Designing a minibinder against phosphoglycolate phosphatase

The target is a phosphoglycolate phosphatase from Alphaproteobacteria: MSKPSEYKAVLFDKDGTLFSFTATWGTFCDRMISHLASTDETLKDRLAETVGYDRHAGQFKTGSLIVSASAGEVDEAWADLAPNHDLAAVETLTRQELNSLPLVPTCDLNKVMGMLKAQGLKLGVTTNDYEQGAISQLAEAEVTSLFDFVCGSDSGYGRKPGPGMIHGFCELNGLTPDEVIFVGDSTHDMHCGRNAGAGLCVGVLTGPATRTELETTANIVLSSVAQLPDFLLNHTSGE

We start from this 73-residue minibinder: PEELRVERLELERDGRRYLVKYRQFRNTKGRIYAYAKAYEFLPDGSLKHVAFALFDDEAARDPELAVEEVLRR

Co-folded model of the target and the binder:
Amino acid sequence: MSKPSEYKAVLFDKDGTLFSFTATWGTFCDRMISHLASTDETLKDRLAETVGYDRHAGQFKTGSLIVSASAGEVDEAWADLAPNHDLAAVETLTRQELNSLPLVPTCDLNKVMGMLKAQGLKLGVTTNDYEQGAISQLAEAEVTSLFDFVCGSDSGYGRKPGPGMIHGFCELNGLTPDEVIFVGDSTHDMHCGRNAGAGLCVGVLTGPATRTELETTANIVLSSVAQLPDFLLNHTSGE
Amino acid sequence: PEELRVERLELERDGRRYLVKYRQFRNTKGRIYAYAKAYEFLPDGSLKHVAFALFDDEAARDPELAVEEVLRR
């Protein structure tokens, strides 16, 4: 690996990269199961299984309804099992929980982003969600001031895997794409970084893609965003 | 999120004209945050996006301070 002494910025995907899919939706499932089953451990297990959630491991199984189905399909599956809640009651509870569901950071974002900023790096967030929603989510996590740039599908730079979000960031900051590290959790993100000519494409294992899948396109794969500051120090400072 | 203020501020600095769009919100924990997007007026009348900033400090409550910060970048 060449020495990346000229990187000036890091751009991150949001979901699966800065915020954990599994931890966030595991919390949702844990709360809903508690509402519907109270202290009935057998019913809790059945409610988890019907949506493909392993409540003891806090992980989702292949084919999980939480990952793939509509909210309505999840509500119906739970209503079929919960003897004290009809579909309307389940729908009310899921709406309440979705409205209050905090994103779960993949790491101590203040600490990790602070370390990157101390290395002189500009930081940004890219997402195929809407810009204002992404900013709101960063504000709920109380990390808005850490980022110099946030863009979404409606920011005027197109959508990933197209290169526009990375190119727009570069134009705004007087950078070239080879000065930018792009960090994401999916092959979709890695193609975005490659299409843009990013200097380094970093895959992280906090989202849906496996290491093997990411290694086909990423320059490196890290366990999480938390590993990036030390990685850069060990590979940019020499010696 | 609760939208508190939306401001459009036109100003001149060093002979160049800018439009700054500032938006202020409150999160569910009661914390104020804001962001600003700055555009430069080009000779043909079009706008070029030239700066972006996020705030959760004093500038999040003060659009004039936010304008100074976003244009400093």
């Amino acid at each position: 690996m060449s020495k990346p002494s000229e990187y000036k910025a890091v751009l991150f995907d949001k979901d699966g990269t800065l915020f954990s899919f599994t931890a966030t939706w595991g919390t949702f499932c844990d709360r809903m199961i508690s509402h519907l089953a109270s202290t009935d451990e057998t019913l809790k297990d059945r409610l988890a299984e019907t949506v493909g959630y392993d409540r003891h491991a806090g992980q989702f199984k292949t084919g999980s309804l939480i990952v793939s189905a509509s909210a309505g399909e999840v509500d119906e599956a739970w209503a079929d099992l919960a003897p004290n809640h009809d579909l309307a009651a389940v729908e009310t509870l899921t709406r309440q929980e979705l409205n209050s569901l905090p994103l779960v950071p993949t790491c101590d974002l203040n600490k990790v982003m602070g370390m990157l900023k101390a290395q002189g790096l500009k930081l940004g967030v890219t997402t195929n969600d809407y810009e204002q929603g992404a900013i709101s989510q960063l504000a709920e996590a109380e990390v808005t001031s850490l980022f110099d740039f946030v863009c979404g599908s409606d920011s005027g730079y197109g959508r990933k895997p197209g290169p526009g979000m990375i190119h727009g960031f570069c134009e705004l900051n007087g950078l070239t794409p080879d000065e930018v590290i792009f960090v994401g959790d999916s092959t979709h993100d890695m193609h975005c970084g490659r299409n843009a000519g990013a200097g380094l494409c970093v895959g992280v294992l906090t989202g849906p893609a496996t290491r093997t899948e990411l290694e086909t396109t990423a320059n490196i794969v890290l366990s999480s965003v938390a590993q990036l500051p030390d990685f850069l120090l060990n590979h940019t400072s020499g010696e | 999120p609760e939208e508190l203020r939306v401001e459009r501020l036109e100003l001149e600095r060093d002979g160049r004209r800018y439009l700054v769009k500032y938006r202020q919100f409150r999160n569910t924990k009661g914390r104020i945050y804001a962001y600003a997007k700055a555009y430069e007026f080009l000779p043909d009348g079009s706008l070029k996006h030239v700066a972006f900033a996020l705030f959760d400090d004093e500038a999040a409550r003060d659009p004039e301070l936010a304008v100074e910060e976003v244009l400093r970048r």

The site on the target has a hydrophobic part, formed by Ile135 and Ala139 on a helix, Phe147 in a loop, Phe149 and Val150 on a strand, and Leu172 on another helix. Alongside these lie the acidic Glu131, Glu140, Glu142 and Asp148, and the polar Gln132, Ser136, Thr144, Ser145 and Tyr157. The binder meets this surface mainly with its second, third and fourth strands and adjoining loops. Nothing here is measured: the structures are computed, and every effect on binding is judged from how a predicted interface rates.

Design 1. F52R is expected to reduce affinity sharply. Phe52, on the binder's fourth strand, rests against the target's Phe149 and Val150. With arginine there, the complex no longer settles into a reliable model. The likely reason is that a charged group is costly to bury against nonpolar side chains. The starting design remains the current lead.

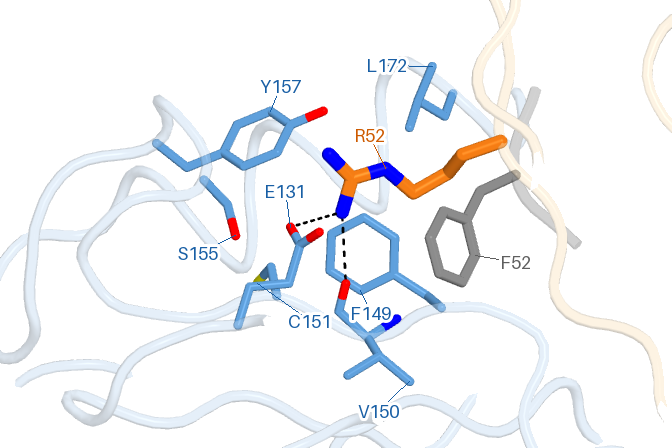
F52R near the target's Phe149, Val150 and Leu172, with the old side chain in gray, the new one in orange and target residues in blue. Throughout, dashed lines are the polar contacts of just the one model drawn; the text counts only contacts that most of the models share.

Design 2. With K29Y, we expect a large drop in affinity. The binder's Lys29 sits in a loop, where it forms a salt bridge with the target's Glu142 and a hydrogen bond to the backbone of Glu140. Tyrosine only grazes these residues. An uncharged ring seems a poor replacement for a flexible cation beside this acidic patch, so we keep lysine.

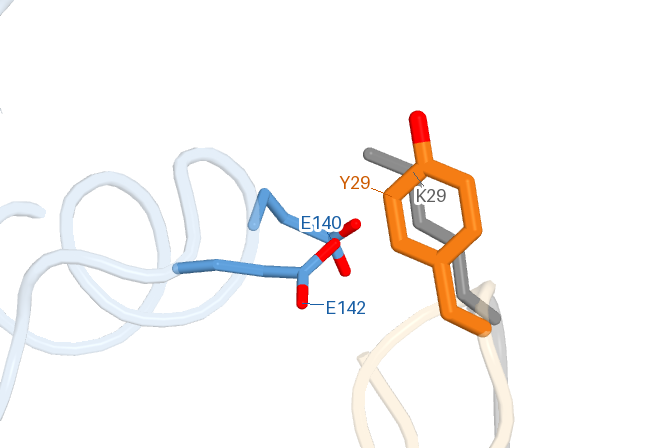
K29Y with the target's Glu140 and Glu142.

Design 3. F55Y is expected to leave affinity about the same. Phe55, on the binder's fourth strand, only brushes the target's Thr144, and tyrosine makes no lasting contact. The added hydroxyl apparently has little to gain or disturb, and the current lead stands.

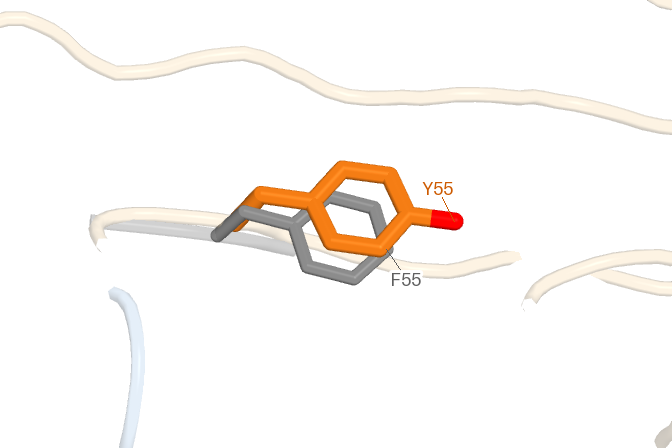
F55Y, with no target residue close enough to be drawn.

Design 4. Together, K37D, H49K, V50P and L54M are expected to reduce affinity greatly. In the current lead, Lys37 pairs with the target's Glu131, His49 hydrogen-bonds to Tyr157 and leans on Leu172, and Val50 skims Leu172. The binder's Leu54 sits against Ile135, Thr144 and Phe147. The variant yields no dependable placement. Aspartate could repel Glu131, and proline could disrupt the fourth strand, but we cannot single out a cause. None of these substitutions is kept.

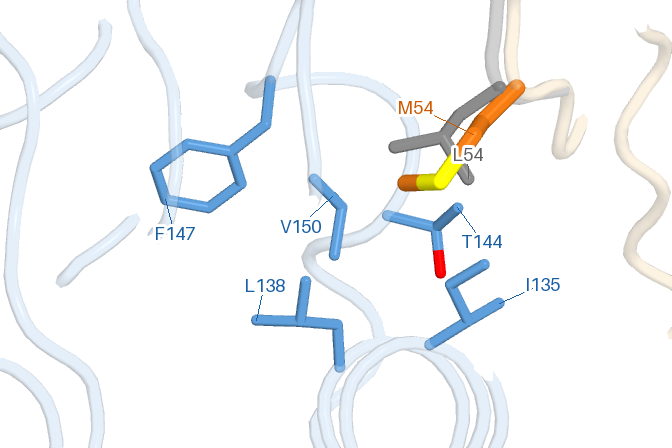
L54M among the target's Ile135, Thr144, Phe147 and Val150.

Design 5. P1S is expected to enhance affinity. Proline at the binder's N-terminus simply lies against the target's Ser136. Serine hydrogen-bonds to that residue, and its backbone bonds to Glu140, so a polar terminus plausibly suits these polar neighbors better. Elsewhere, the binder's Tyr33 trades contact with Ile135 for Thr144, and Lys29 loses its bond to the Glu140 backbone. This becomes the current lead.

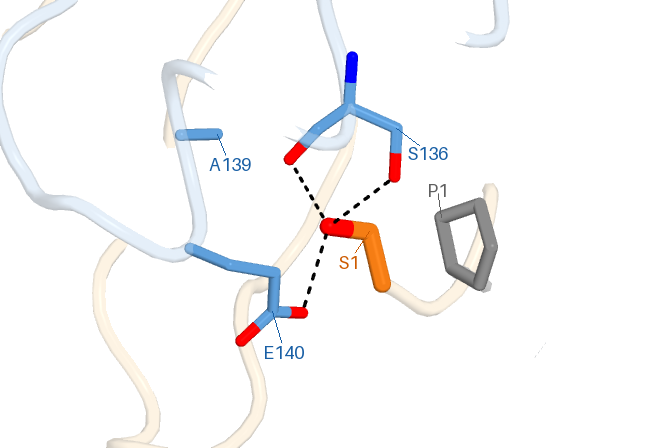
P1S beside the target's Ser136, Ala139 and Glu140.

Design 6. For L54E, the expectation is a steep loss of affinity. Leu54, on the binder's fourth strand, nestles against the target's Ile135 and Phe147, and with glutamate the binding arrangement becomes uncertain. Burying a carboxylate here probably means stripping away its water with nothing to compensate. Leucine stays.

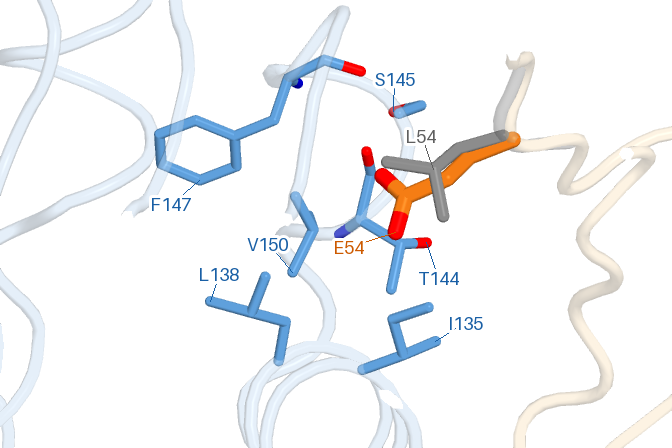
L54E laid onto the earlier design's pose, near the target's Ile135, Thr144 and Phe147.

Design 7. F52L is expected to reduce affinity. In the current lead, Phe52 spans the target's Ile135, Asp148, Phe149 and Val150, whereas leucine reaches only Phe149. The binder's Leu54 shifts from Phe147 to Val150, Tyr33 leaves Thr144, and Lys29 regains its bond to Glu140. Leucine is less damaging than arginine was, but hydrophobicity alone seems insufficient: the broad ring covers more of the patch. We retain phenylalanine.

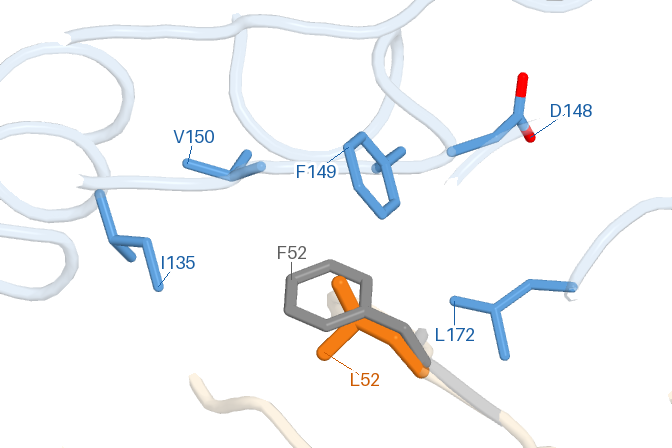
F52L with the target's Ile135, Asp148, Phe149 and Val150.

Design 8. Y35K brings an expected gain in affinity. Tyr35, on the binder's third strand, lies against the target's Ile135. Lysine preserves that contact while adding a salt bridge to Glu131 and a hydrogen bond to Gln132. It probably fits because its hydrocarbon stem can cover a nonpolar residue while its charged tip reaches polar ones. The binder's Tyr33 also moves back from Thr144 to Ile135, Lys29 recovers its bond to the Glu140 backbone, and Leu54 loses Phe147. The current lead now carries P1S and Y35K.

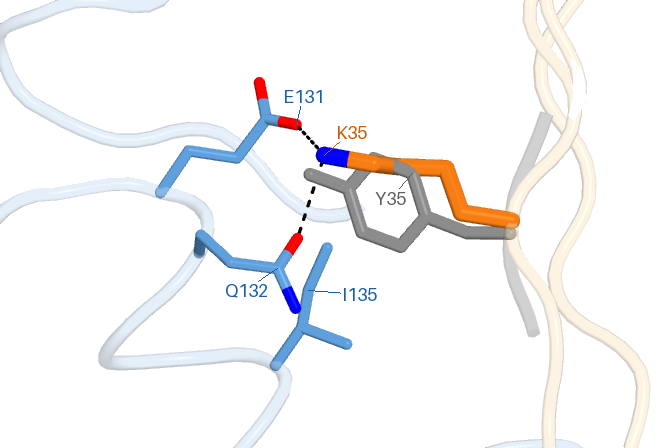
Y35K beside the target's Glu131, Gln132 and Ile135.

Design 9. The combination of K29Q, K37L, H49Y and A51S is expected to reduce affinity substantially. It removes the charges that let the binder's Lys29 and Lys37 pair with the target's Glu142 and Glu131. It also replaces His49, which contacts Tyr157 and Leu172, and Ala51, which just reaches Leu172. No trustworthy complex emerges. The lost charges are a plausible explanation, though the substitutions cannot be separated, and all are dropped.

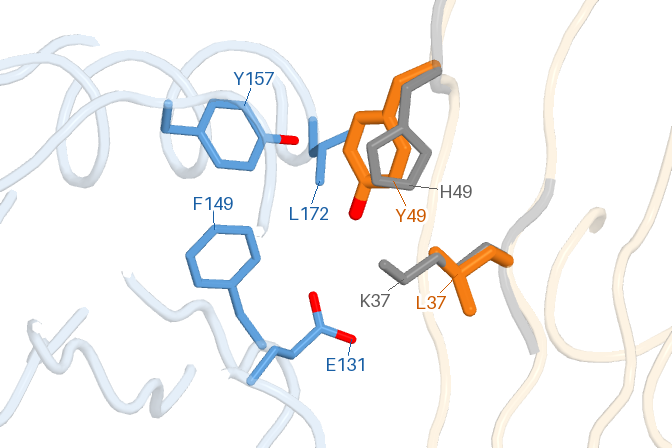
H49Y and K37L laid onto the earlier design's pose, near the target's Glu131, Phe149, Tyr157 and Leu172.

Design 10. Expected affinity is essentially unchanged by R31K. Arg31, on the binder's third strand, rests on the target's Glu142 and forms a salt bridge with it. Lysine gives up the packing but keeps the bridge, which suggests that arginine's larger head adds little. We continue with the current lead.

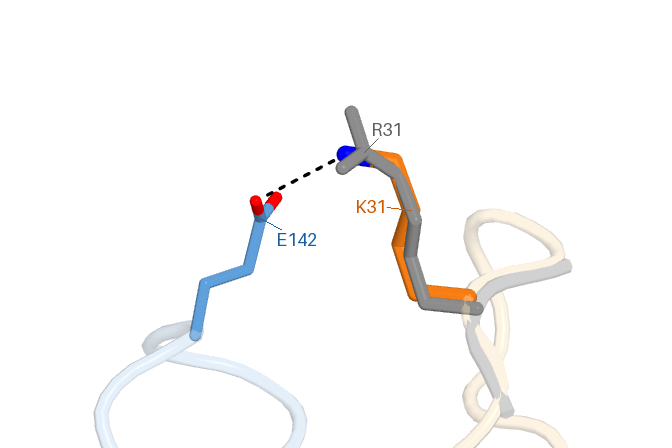
R31K with the target's Glu142.

Design 11. F25Y, Y33L, A51W and F52L, made together, give a large expected reduction in affinity. In the current lead, Phe25 lies on the target's Gln132, Tyr33 covers Ile135 and Ala139, Ala51 grazes Leu172, and Phe52 covers Asp148, Phe149 and Val150. The variant cannot be placed with confidence. F52L was already unfavorable alone, and losing the Tyr33 ring or crowding in a tryptophan may add to the damage. We set this design aside.

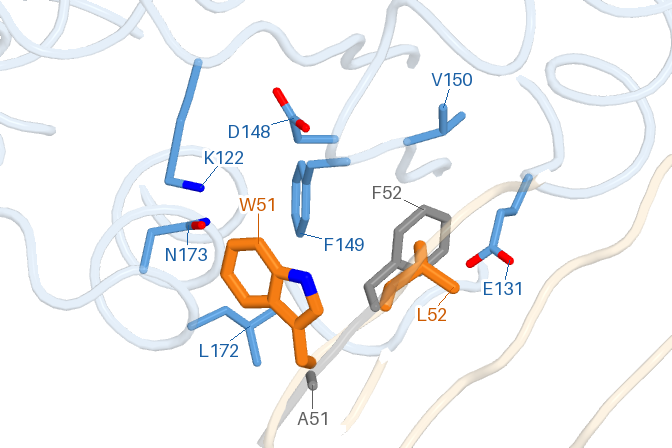
F52L and A51W laid onto the earlier design's pose, near the target's Asp148, Phe149, Val150 and Leu172.

Design 12. R31K, H49Q, F55Y and R72S are jointly expected to enhance affinity. The binder's Lys31 now only brushes the target's Glu142, without arginine's salt bridge. Gln49 keeps histidine's contact with Leu172 but loses the hydrogen bond to Tyr157. Tyr55 makes slight contact with Thr144, and position 72, in the binder's helix, has no stable contact before or after. These contacts do not explain the gain. R31K and F55Y were each about neutral alone, but that does not tell us which substitution helps here. All four pass into the current lead.

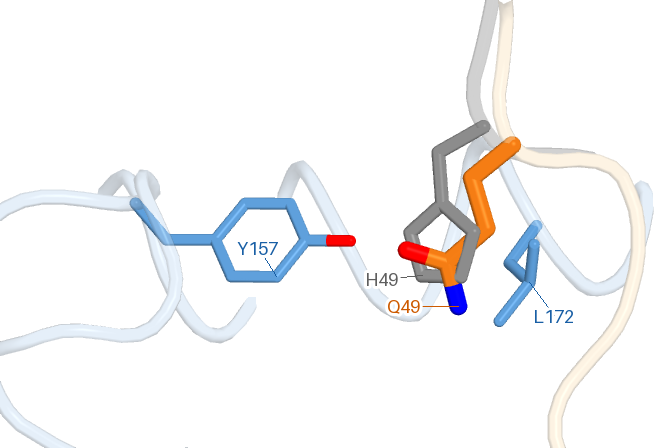
H49Q near the target's Tyr157 and Leu172.

Design 13. We expect S1N to make little difference to affinity. Like serine, asparagine at the binder's N-terminus hydrogen-bonds to the target's Ser136. It also rests against that residue and bonds to Glu140, without a clear benefit. Either small polar side chain seems adequate, and serine stays.

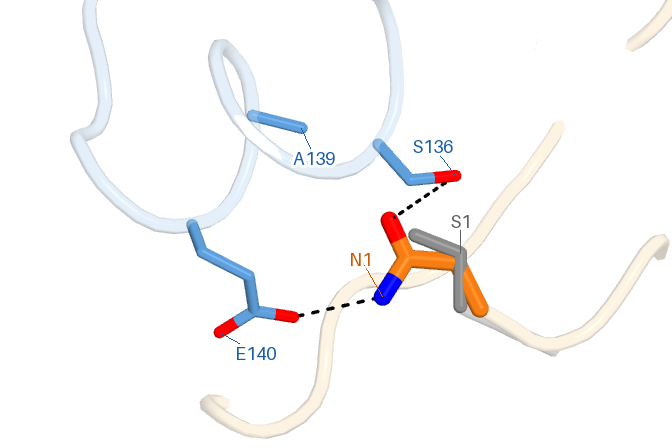
S1N beside the target's Ser136, Ala139 and Glu140.

Design 14. Affinity is expected to fall sharply with Y33M. Tyr33, on the binder's third strand, covers the target's Ile135 and Ala139, and methionine leaves the complex without a well-defined arrangement. A flexible chain probably cannot replace the flat, rigid ring against this helix, which would also fit the result with Y33L in design 11. We keep tyrosine.

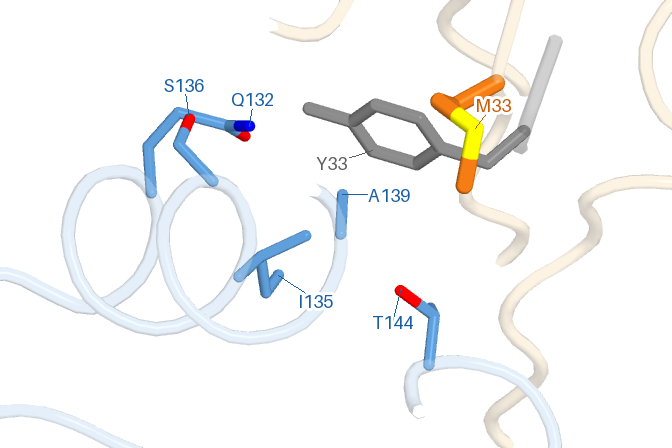
Y33M near the target's Gln132, Ile135 and Ala139.

Design 15. N27R is expected to reduce affinity. Asn27, on the binder's second strand, touches the target's Ala139 and hydrogen-bonds to its backbone. Arginine keeps the contact, loses the bond, and reaches Glu142 for packing and a salt bridge. Meanwhile, the binder's Lys29 loses both its own bridge to Glu142 and its bond to Glu140, and Thr28 stops packing against Glu140. New hydrogen bonds from Tyr33 to the target's Gln132 and from Gln49 to Tyr157 evidently do not compensate. Arginine appears to compete with Lys29 and unsettle the loop, so asparagine stays.

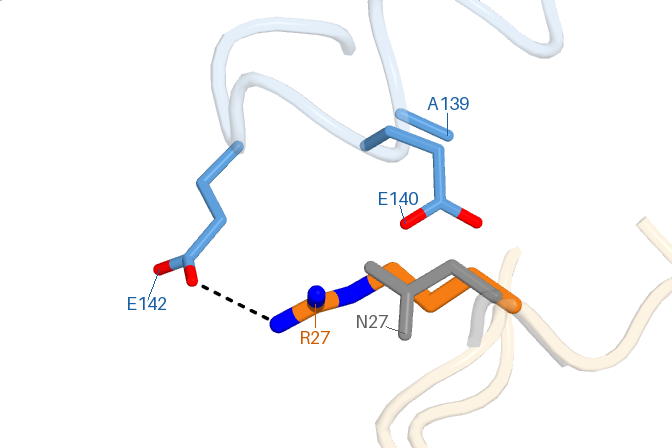
N27R with the target's Ala139, Glu140 and Glu142.

The best overall is design 12, which carries P1S, R31K, Y35K, H49Q, F55Y and R72S. Its interface is modelled with confidence, and its expected affinity is far above that of the starting design.

Its sequence is: SEELRVERLELERDGRRYLVKYRQFRNTKGKIYAKAKAYEFLPDGSLKQVAFALYDDEAARDPELAVEEVLSR

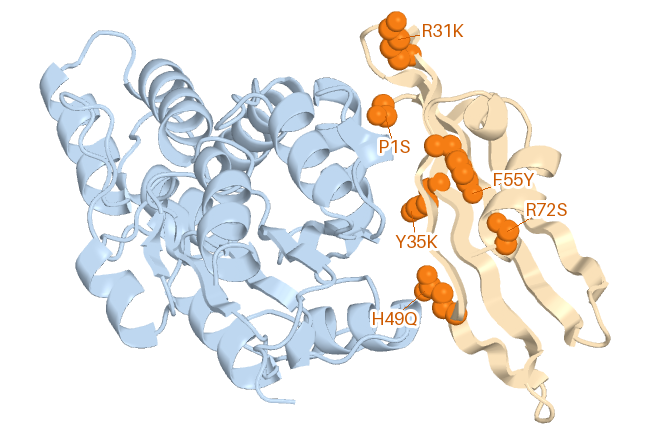
The whole final complex, with the target in pale blue, the binder in pale orange and side chains that differ from the start as orange spheres.

So what does this target want from a binder? The predictions favor a hydrophobic center: Tyr33 over the target's Ile135 and Ala139, Phe52 over Phe149 and Val150, and Leu54 against Ile135 and Thr144. Around it, they favor lysines facing the target's acids, with Lys29 at Glu142 and Lys35 at Glu131. The binder's Lys37 also pairs with Glu131, though it was never changed alone. A small polar residue at position 1 suits the target's Ser136, and the binder's Asn27 and Thr28 supply hydrogen bonds to Ala139 and Glu140. Position 31 accepts arginine or lysine, and position 55 either phenylalanine or tyrosine.

The predictions argue against arginine at 52, glutamate at 54, aliphatic replacements for the rings at 33 and 52, and tyrosine in place of Lys29. They also disfavor arginine at 27, where a new salt bridge comes at the expense of an existing one.